User: The target is a YolD-like protein from Secundilactobacillus: MKNMLENAELTAIEAYQNNQVIEVDYQENAVTAKLTGLVNFVSDHDYFYLTRHGKVTQIHFQDVLNIDILHKKWWQLQLQTV

The starting minibinder is: SKKKRKMLRAMKKHLRNLREDYREVLKELKKAKKKKKSKKIKKLVKKLKEILAEIQFAINSSKRIIEKFEAEIAAS

This is the structural model for those sequences.
């Protein structure tokens, strides 16, 4: 639990700094959800904001089940779907 | 605090990278506008303009968040 929380925070900060897309699996009201987007803000040890299509979702680090950096810029991914 | 200032530096790095992304997409838009017009090129131009707007929105949001965070640090 503590190692996953630290890993999620470090990963979110790295992606935020480098403006990289992440994919997050997280628990929301006892249901697993998945989002791909940009990290817009990272709080100290608590939560981050994930932006997708103009919508902002608050995700607490303790609710993160998996987090991956896709090593692609958001705008590059949007062009691929055209 | 030291941790808050580290986070502020991360926010400023994020903003710098957003501005770089804006410049990169703008360069791609200029390239697309120089190409011979076609239905495919028109769609590419439209999409690139949409992406520029999204990046500009993110830049403006990042600037506001940085300003608020700086004010919090100064008040503490």
């Amino acid at each position: 639990m503590k190692n996953m929380l630290e890993n999620a925070e470090l990963t979110a900060i790295e992606a935020y700094q480098n403006n990289q897309v992440i994919e997050v699996d997280y628990q929301e009201n006892a249901v697993t959800a998945k989002l791909t987007g940009l990290v817009n803000f990272v709080s100290d040890h608590d939560y981050f904001y994930l932006t997708r299509h103009g919508k902002v979702t608050q995700i607490h680090f303790q609710d993160v089940l998996n987090i991956d950096i896709l090593h692609k810029k958001w705008w590059q991914l949007q062009l691929q779907t055209v | 605090s030291k941790k808050k200032r580290k986070m502020l530096r991360a926010m400023k790095k994020h903003l710098r990278n957003l501005r770089e992304d804006y410049r990169e997409v703008l360069k791609e838009l200029k390239k697309a506008k120089k190409k011979k017009k076609s239905k495919k090129i028109k769609k590419l131009v439209k999409k690139l303009k949409e992406i520029l707007a999204e990046i500009q929105f993110a830049i403006n949001s990042s600037k506001r968040i940085i300003e608020k965070f700086e004010a919090e640090i100064a008040a503490s």

All structures and outcomes here are unverified predictions from a model, not measurements.

Assume the binder swaps H14W+K47Y are introduced. H14, in helix 1, packs against target Y16 and hydrogen-bonds to its backbone, while K47, in helix 2, rests on target Q78 and V82. Is binding predicted to drop?

Reply: Yes, it's predicted to drop sharply. The model cannot place the binder with confidence, so there are no new contacts to interpret. Either large ring might crowd the interface.

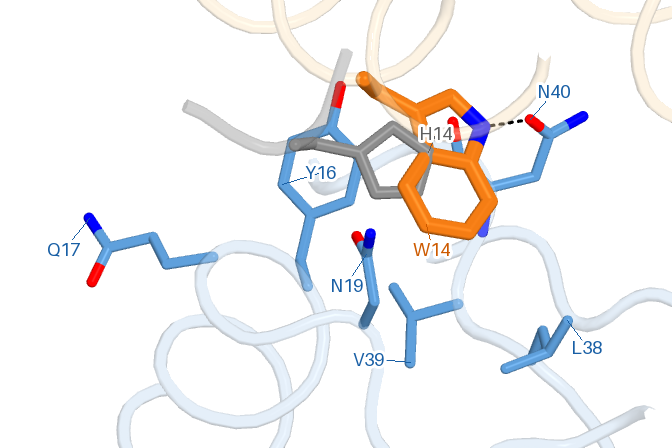
H14W near target Y16, Q17 and N19, with the old side chain gray, the new one orange and target residues blue. Here and below, any dashes link polar atoms that lie close in one sampled model; some don't hold up in repeat predictions, and the text doesn't count them.

User: Binder E24, in helix 1, lies against target W75. How would E24I change the interaction?

Reply: It likely wouldn't change it. Isoleucine also packs on W75, suggesting that either side chain can cover this ring.

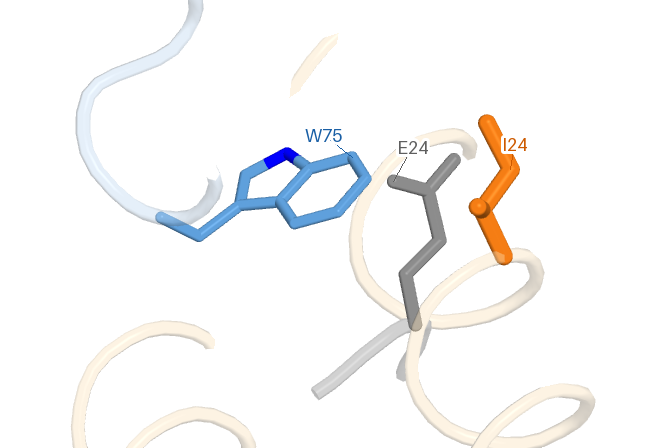
E24I beside target W75.

User: Binder H14 bonds to target Y16, and binder E54, in helix 2, hydrogen-bonds to target W74. Is binding enhanced by H14Y+E54D?

Reply: No, it's predicted to diminish. Tyrosine hydrogen-bonds to target V39 and N40, but the backbone bond to Y16 disappears and helix 1 loses its hold on target Q17. Aspartate touches W74 without the hydrogen bond. The new contacts apparently don't repay those losses.

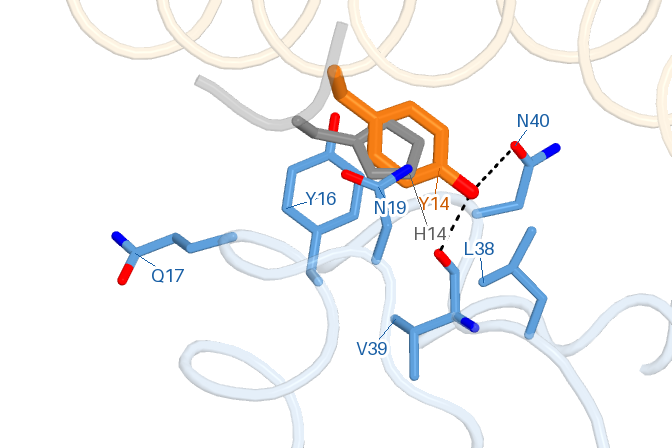
H14Y among target Y16, Q17, N19, V39 and N40.

User: Binder N17 bonds to the backbone of target Q17 and touches target N19. Binder R19, A58 and F69 have no lasting contacts. If N17G+R19K+A58F+F69R were made, would binding suffer?

Reply: No, it's predicted to improve, and this becomes the working design. F58, in helix 2, nestles among target L38, N40, T51 and W74. Binder G17 and R69 only graze the target, and K19 stays clear. The ring filling a partly hydrophobic pocket is the likeliest explanation, though no swap is isolated.

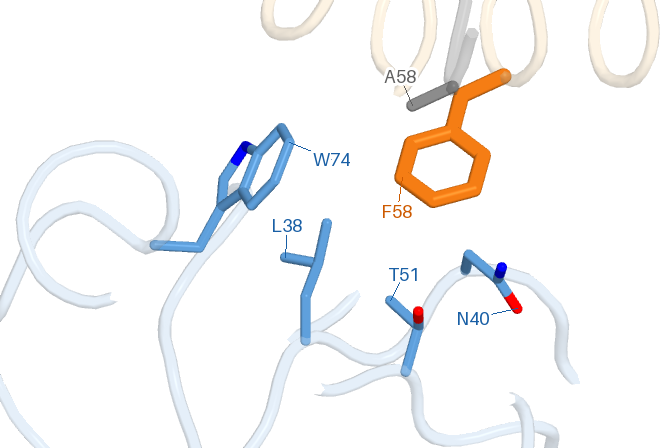
A58F with target L38, N40, T51 and W74.

User: In helix 1, binder A10 brushes target Y16 and Q17, and binder E28 rests on target W75. Assume A10Q+E28I is introduced. Is binding predicted to drop?

Reply: Yes, predicted to drop steeply. The new residues still reach Q17 and W75, while binder K13 loses a hydrogen bond to target N18 and binder K47 leaves target L79. These shifts hardly explain so large a loss.

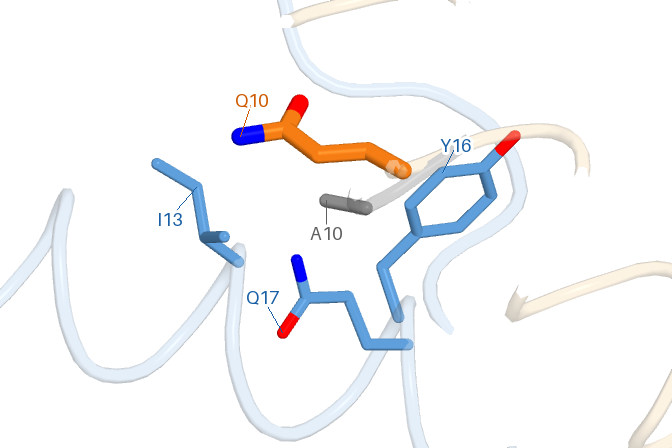
A10Q near target I13, Y16 and Q17.

User: Binder E28 covers target W75, and binder L48, in helix 2, meets target L79. How would E28G+L48D change the interaction?

Reply: It would greatly weaken it, the model predicts. Both contacts vanish. Glycine has no side chain to offer and tends to loosen helices, while a charged aspartate probably makes a poor neighbour for leucine.

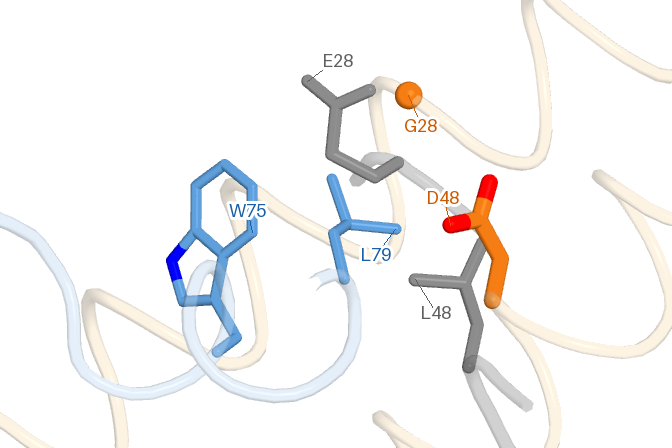
L48D and E28G with target W75 and L79.

User: In the working design, binder H14 hydrogen-bonds to target N19 as well as the Y16 backbone. Is binding enhanced by H14V?

Reply: No, it's predicted to be much diminished. Valine touches target Y16 and Q17 but forms neither bond, and binder K13 loses target Q17 and N18. With the larger rings also faring poorly in their combinations, this site seems to need both histidine's size and its polar nitrogens.

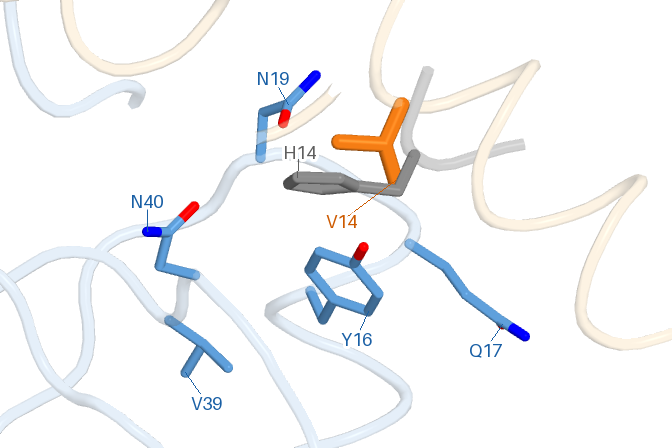
H14V near target Y16, Q17 and N19.

User: If E28L alone were made, where the binder's glutamate lies on target W75, would binding suffer?

Reply: Yes, it's expected to suffer. Leucine keeps the W75 contact, although binder K47 slips off target L79. The contacts give no clear reason, but a greasier side chain is evidently no automatic gain beside tryptophan.

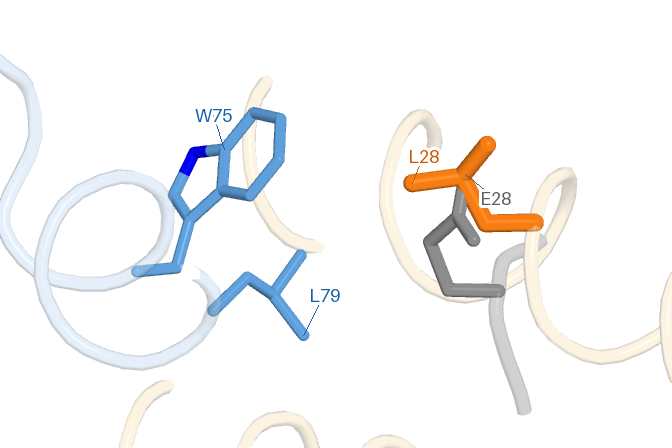
E28L with target W75 and L79.

User: Binder L48 meets target L79, and binder F58 fills the pocket of target L38, N40, T51 and W74. Assume L48I+F58I is introduced. Is binding predicted to drop?

Reply: Yes, predicted to fall a long way. I48 only skims L79, and I58 only skims N40. Isoleucine branches close to the backbone and probably lacks the shape to replace either residue.

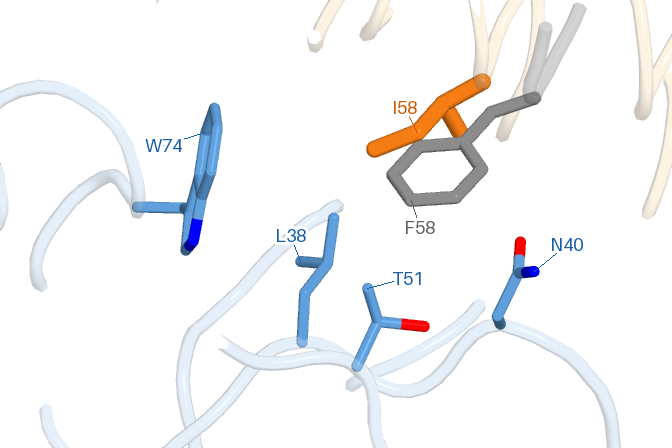
F58I with target L38, N40, T51 and W74.

User: Binder K3, A10 and R69 lightly touch target H45, Y16/Q17 and F41, respectively, while binder E54 packs on target W74. How would K3R+A10I+E54I+R69Q change the interaction?

Reply: The prediction is that it would weaken it. R3 grazes target D44, I10 spreads over target I13, Y16 and Q17, I54 keeps W74, and Q69 loses touch. Binder M11 leaves Y16 and F58 leaves target T51, so the added bulk may disturb existing packing.

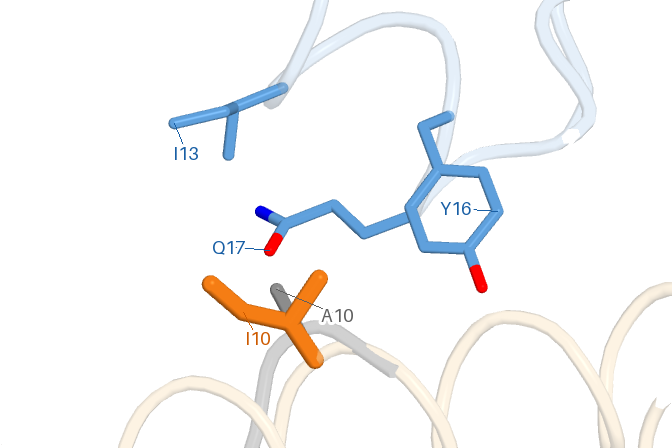
A10I against target I13, Y16 and Q17.

User: Binder L48 contacts target L79, binder E54 and I55 contact target W74, and binder R69 brushes target F41. Is binding enhanced by L48Y+E54G+I55V+R69N?

Reply: No, diminished in the model. Y48 reaches target W75 as well as L79, and V55 retains W74, but G54 and N69 contact nothing. Lost cover on W74 and a glycine within helix 2 may both contribute.

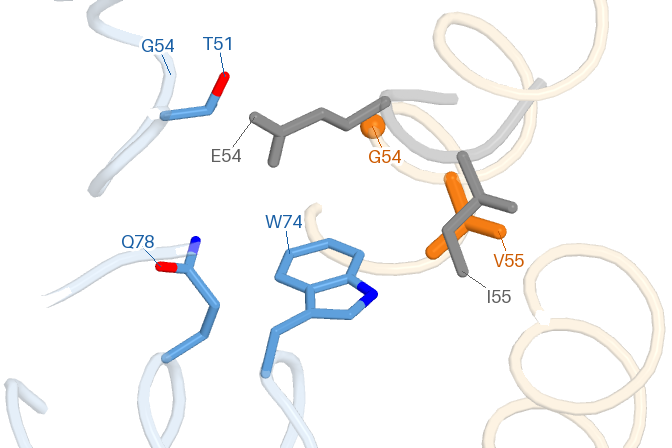
E54G and I55V near target T51, G54, W74 and Q78.

User: Binder E54 and F58 both lean on target W74, with F58 also filling the adjoining pocket. If E54N+F58V were made, would binding suffer?

Reply: Yes, it's predicted to suffer badly. N54 just reaches target Q78, and V58 just reaches target N40. Neither holds W74, and valine is probably too small for the pocket.

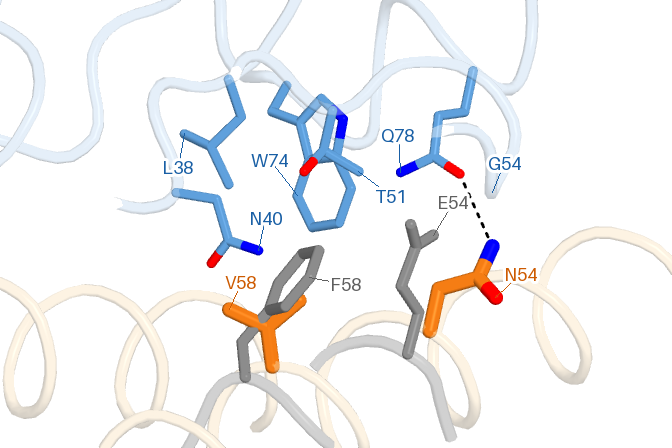
F58V and E54N with target L38, N40, T51, W74 and Q78.

User: Binder A10 and G17 graze the target's Y16 to N19 stretch, binder V45 has no stable contact, and binder F58 occupies the pocket. Assume A10I+G17N+V45I+F58L is introduced. Is binding predicted to drop?

Reply: Yes, predicted to drop. I10 adds packing on target I13, N17 hydrogen-bonds to target Q17 and N18, and I45 stays away. L58 keeps only target W74. Every smaller replacement for F58 has left pocket contacts unmade, a plausible shared cause despite the accompanying swaps.

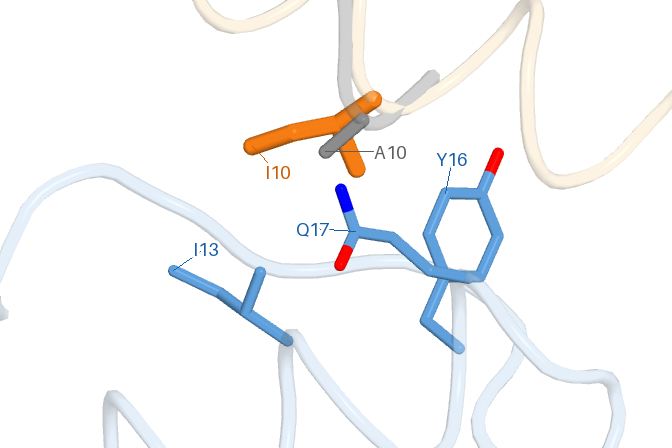
A10I beside target I13, Y16 and Q17.

User: Binder I55, in helix 2, touches target W74. How would I55D change the interaction?

Reply: It likely wouldn't change it. Aspartate makes no lasting contact and binder F58 loses W74, while binder E54 gains a hydrogen bond to target Q78. That bond may compensate, or position 55 may simply matter little.

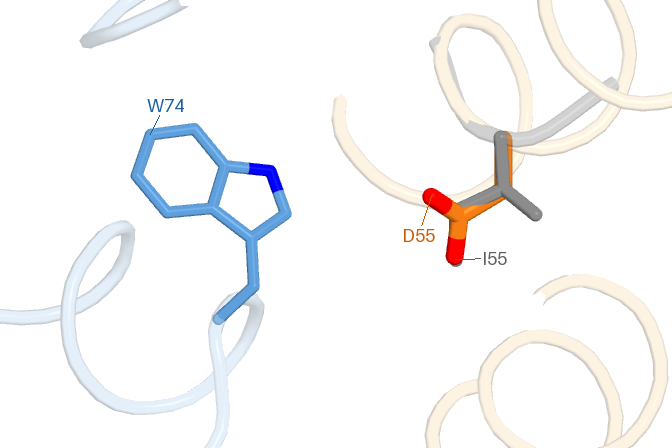
I55D near target W74.

User: Binder K3, at the start of helix 1, makes only glancing contact with target H45. Is binding enhanced by K3R alone?

Reply: Yes, it's predicted to be enhanced, and R3 joins the working design. Arginine forms a salt bridge with target D44 and both packs on and hydrogen-bonds to H45. Its longer, forked tip probably suits this loop. It only grazed D44 in the earlier combination, so the benefit seems to depend on context.

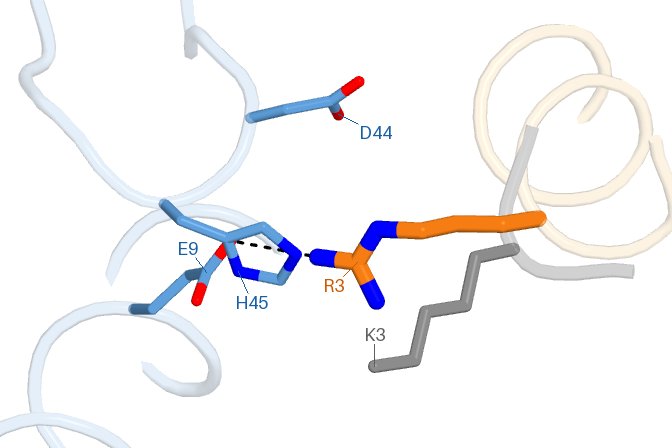
K3R with target E9, D44 and H45.

User: In helix 2, binder K47 now rests on target L79, while binder I65 has no consistent contact. If K47A+I65H were made, would binding suffer?

Reply: No, modelled binding actually improves, and both swaps are kept. A47 scarcely meets L79, but H65 packs on target F41, and binder R69 takes over the salt bridge to target D44 from R3. Ring contact at F41 may help, as may alanine's preference for helices.

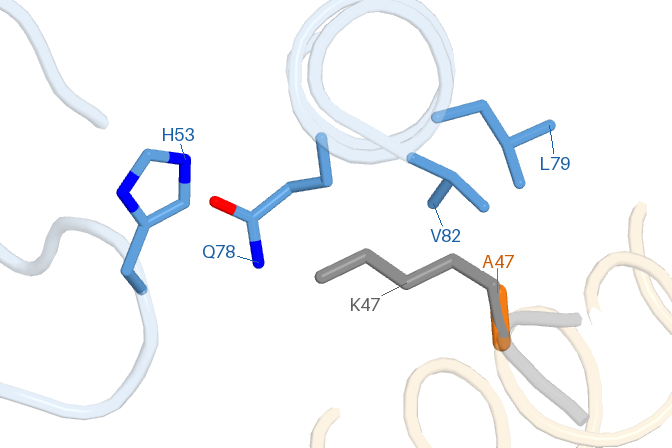
K47A near target H53, Q78, L79 and V82.

User: Binder D21, in helix 1, forms a salt bridge with target K73, hydrogen-bonds to target W74 and touches target W75. Assume D21M is introduced. Is binding predicted to drop?

Reply: No, it's predicted to rise, and M21 enters the working design. Methionine packs on W74, binder E24 now reaches K73, and the backbone of binder H14 gains bonds to target Q17 and N19. A flexible nonpolar chain probably suits the tryptophan better than a charge that is costly to strip of water.

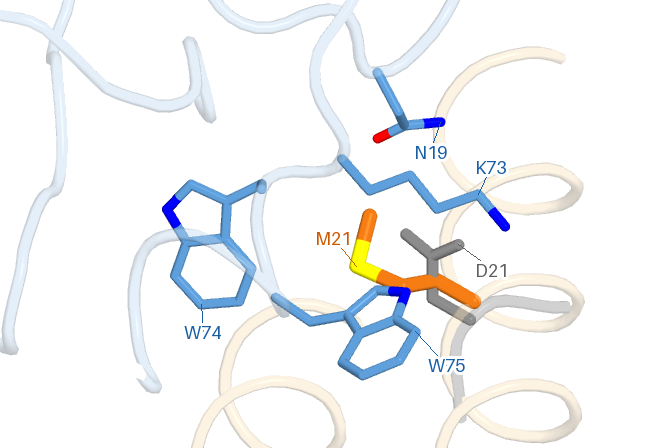
D21M among target N19, K73, W74 and W75.

User: Binder E28 still lies on target W75. How would E28T change the interaction?

Reply: It likely wouldn't change it, so E28 stays. Threonine maintains the contact, suggesting the negative charge is dispensable. Since leucine fared worse, some polarity may be what suits this position.

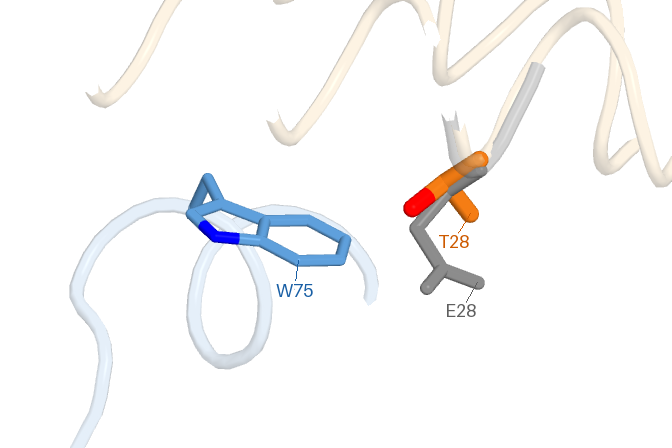
E28T beside target W75.

User: Binder R3 brushes target H45, and binder A10 touches target Q17. Binder E24 pairs with target K73 and covers target W75, while binder I51, in helix 2, packs on target W75, Q78 and L79. Is binding enhanced by R3N+A10L+E24Y+I51S?

Reply: No, it's predicted to be greatly diminished. N3 loses contact, L10 keeps Q17, and Y24 keeps W75 but gives up the salt bridge. S51 merely grazes target W74. Losing isoleucine's three-way packing is a likely contributor, though the four effects can't be separated.

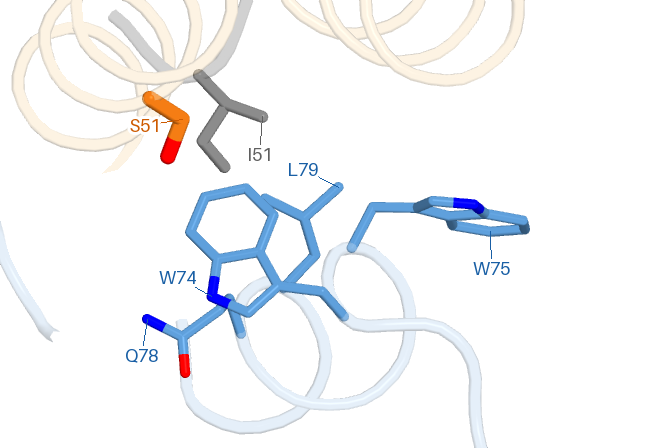
I51S with target W74, W75, Q78 and L79.

User: Which design is best overall, and what does this target want?

Reply: The best carries K3R+N17G+R19K+D21M+K47A+A58F+I65H+F69R. It is predicted to bind far better than the start, with a confidently modelled interface: SKRKRKMLRAMKKHLRGLKEMYREVLKELKKAKKKKKSKKIKKLVKALKEILAEIQFFINSSKRHIEKREAEIAAS

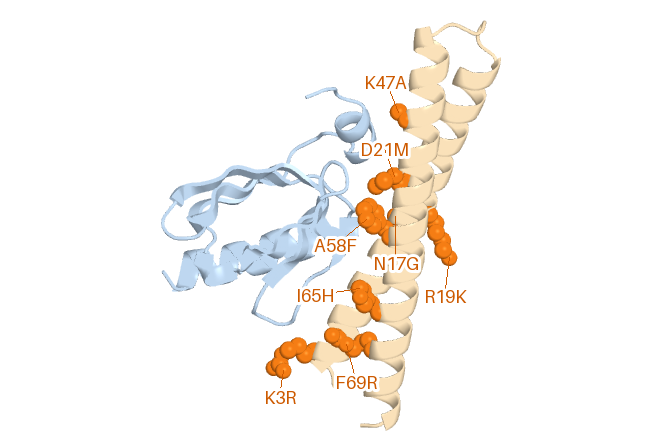
The final complex, with the target pale blue, the binder pale orange and side chains that differ from the start as orange spheres.

The predictions favor histidine at binder position 14, hydrogen-bonding around target Y16 to N19, and phenylalanine at 58, filling the pocket by target L38, T51 and W74. They favor nonpolar packing from binder M21, L48 and I51 across target W74, W75 and L79. At the margins, they support binder H65 against target F41, arginine at 3 or 69 near target D44, and glutamate or threonine at 28.

They argue against replacing H14, shrinking F58, putting leucine at 28 or placing small polar residues at 48 or 51. Enlarging A10 and replacing E54 also look unpromising, although that evidence, like the evidence for 48, 51 and 58, comes only from combined swaps.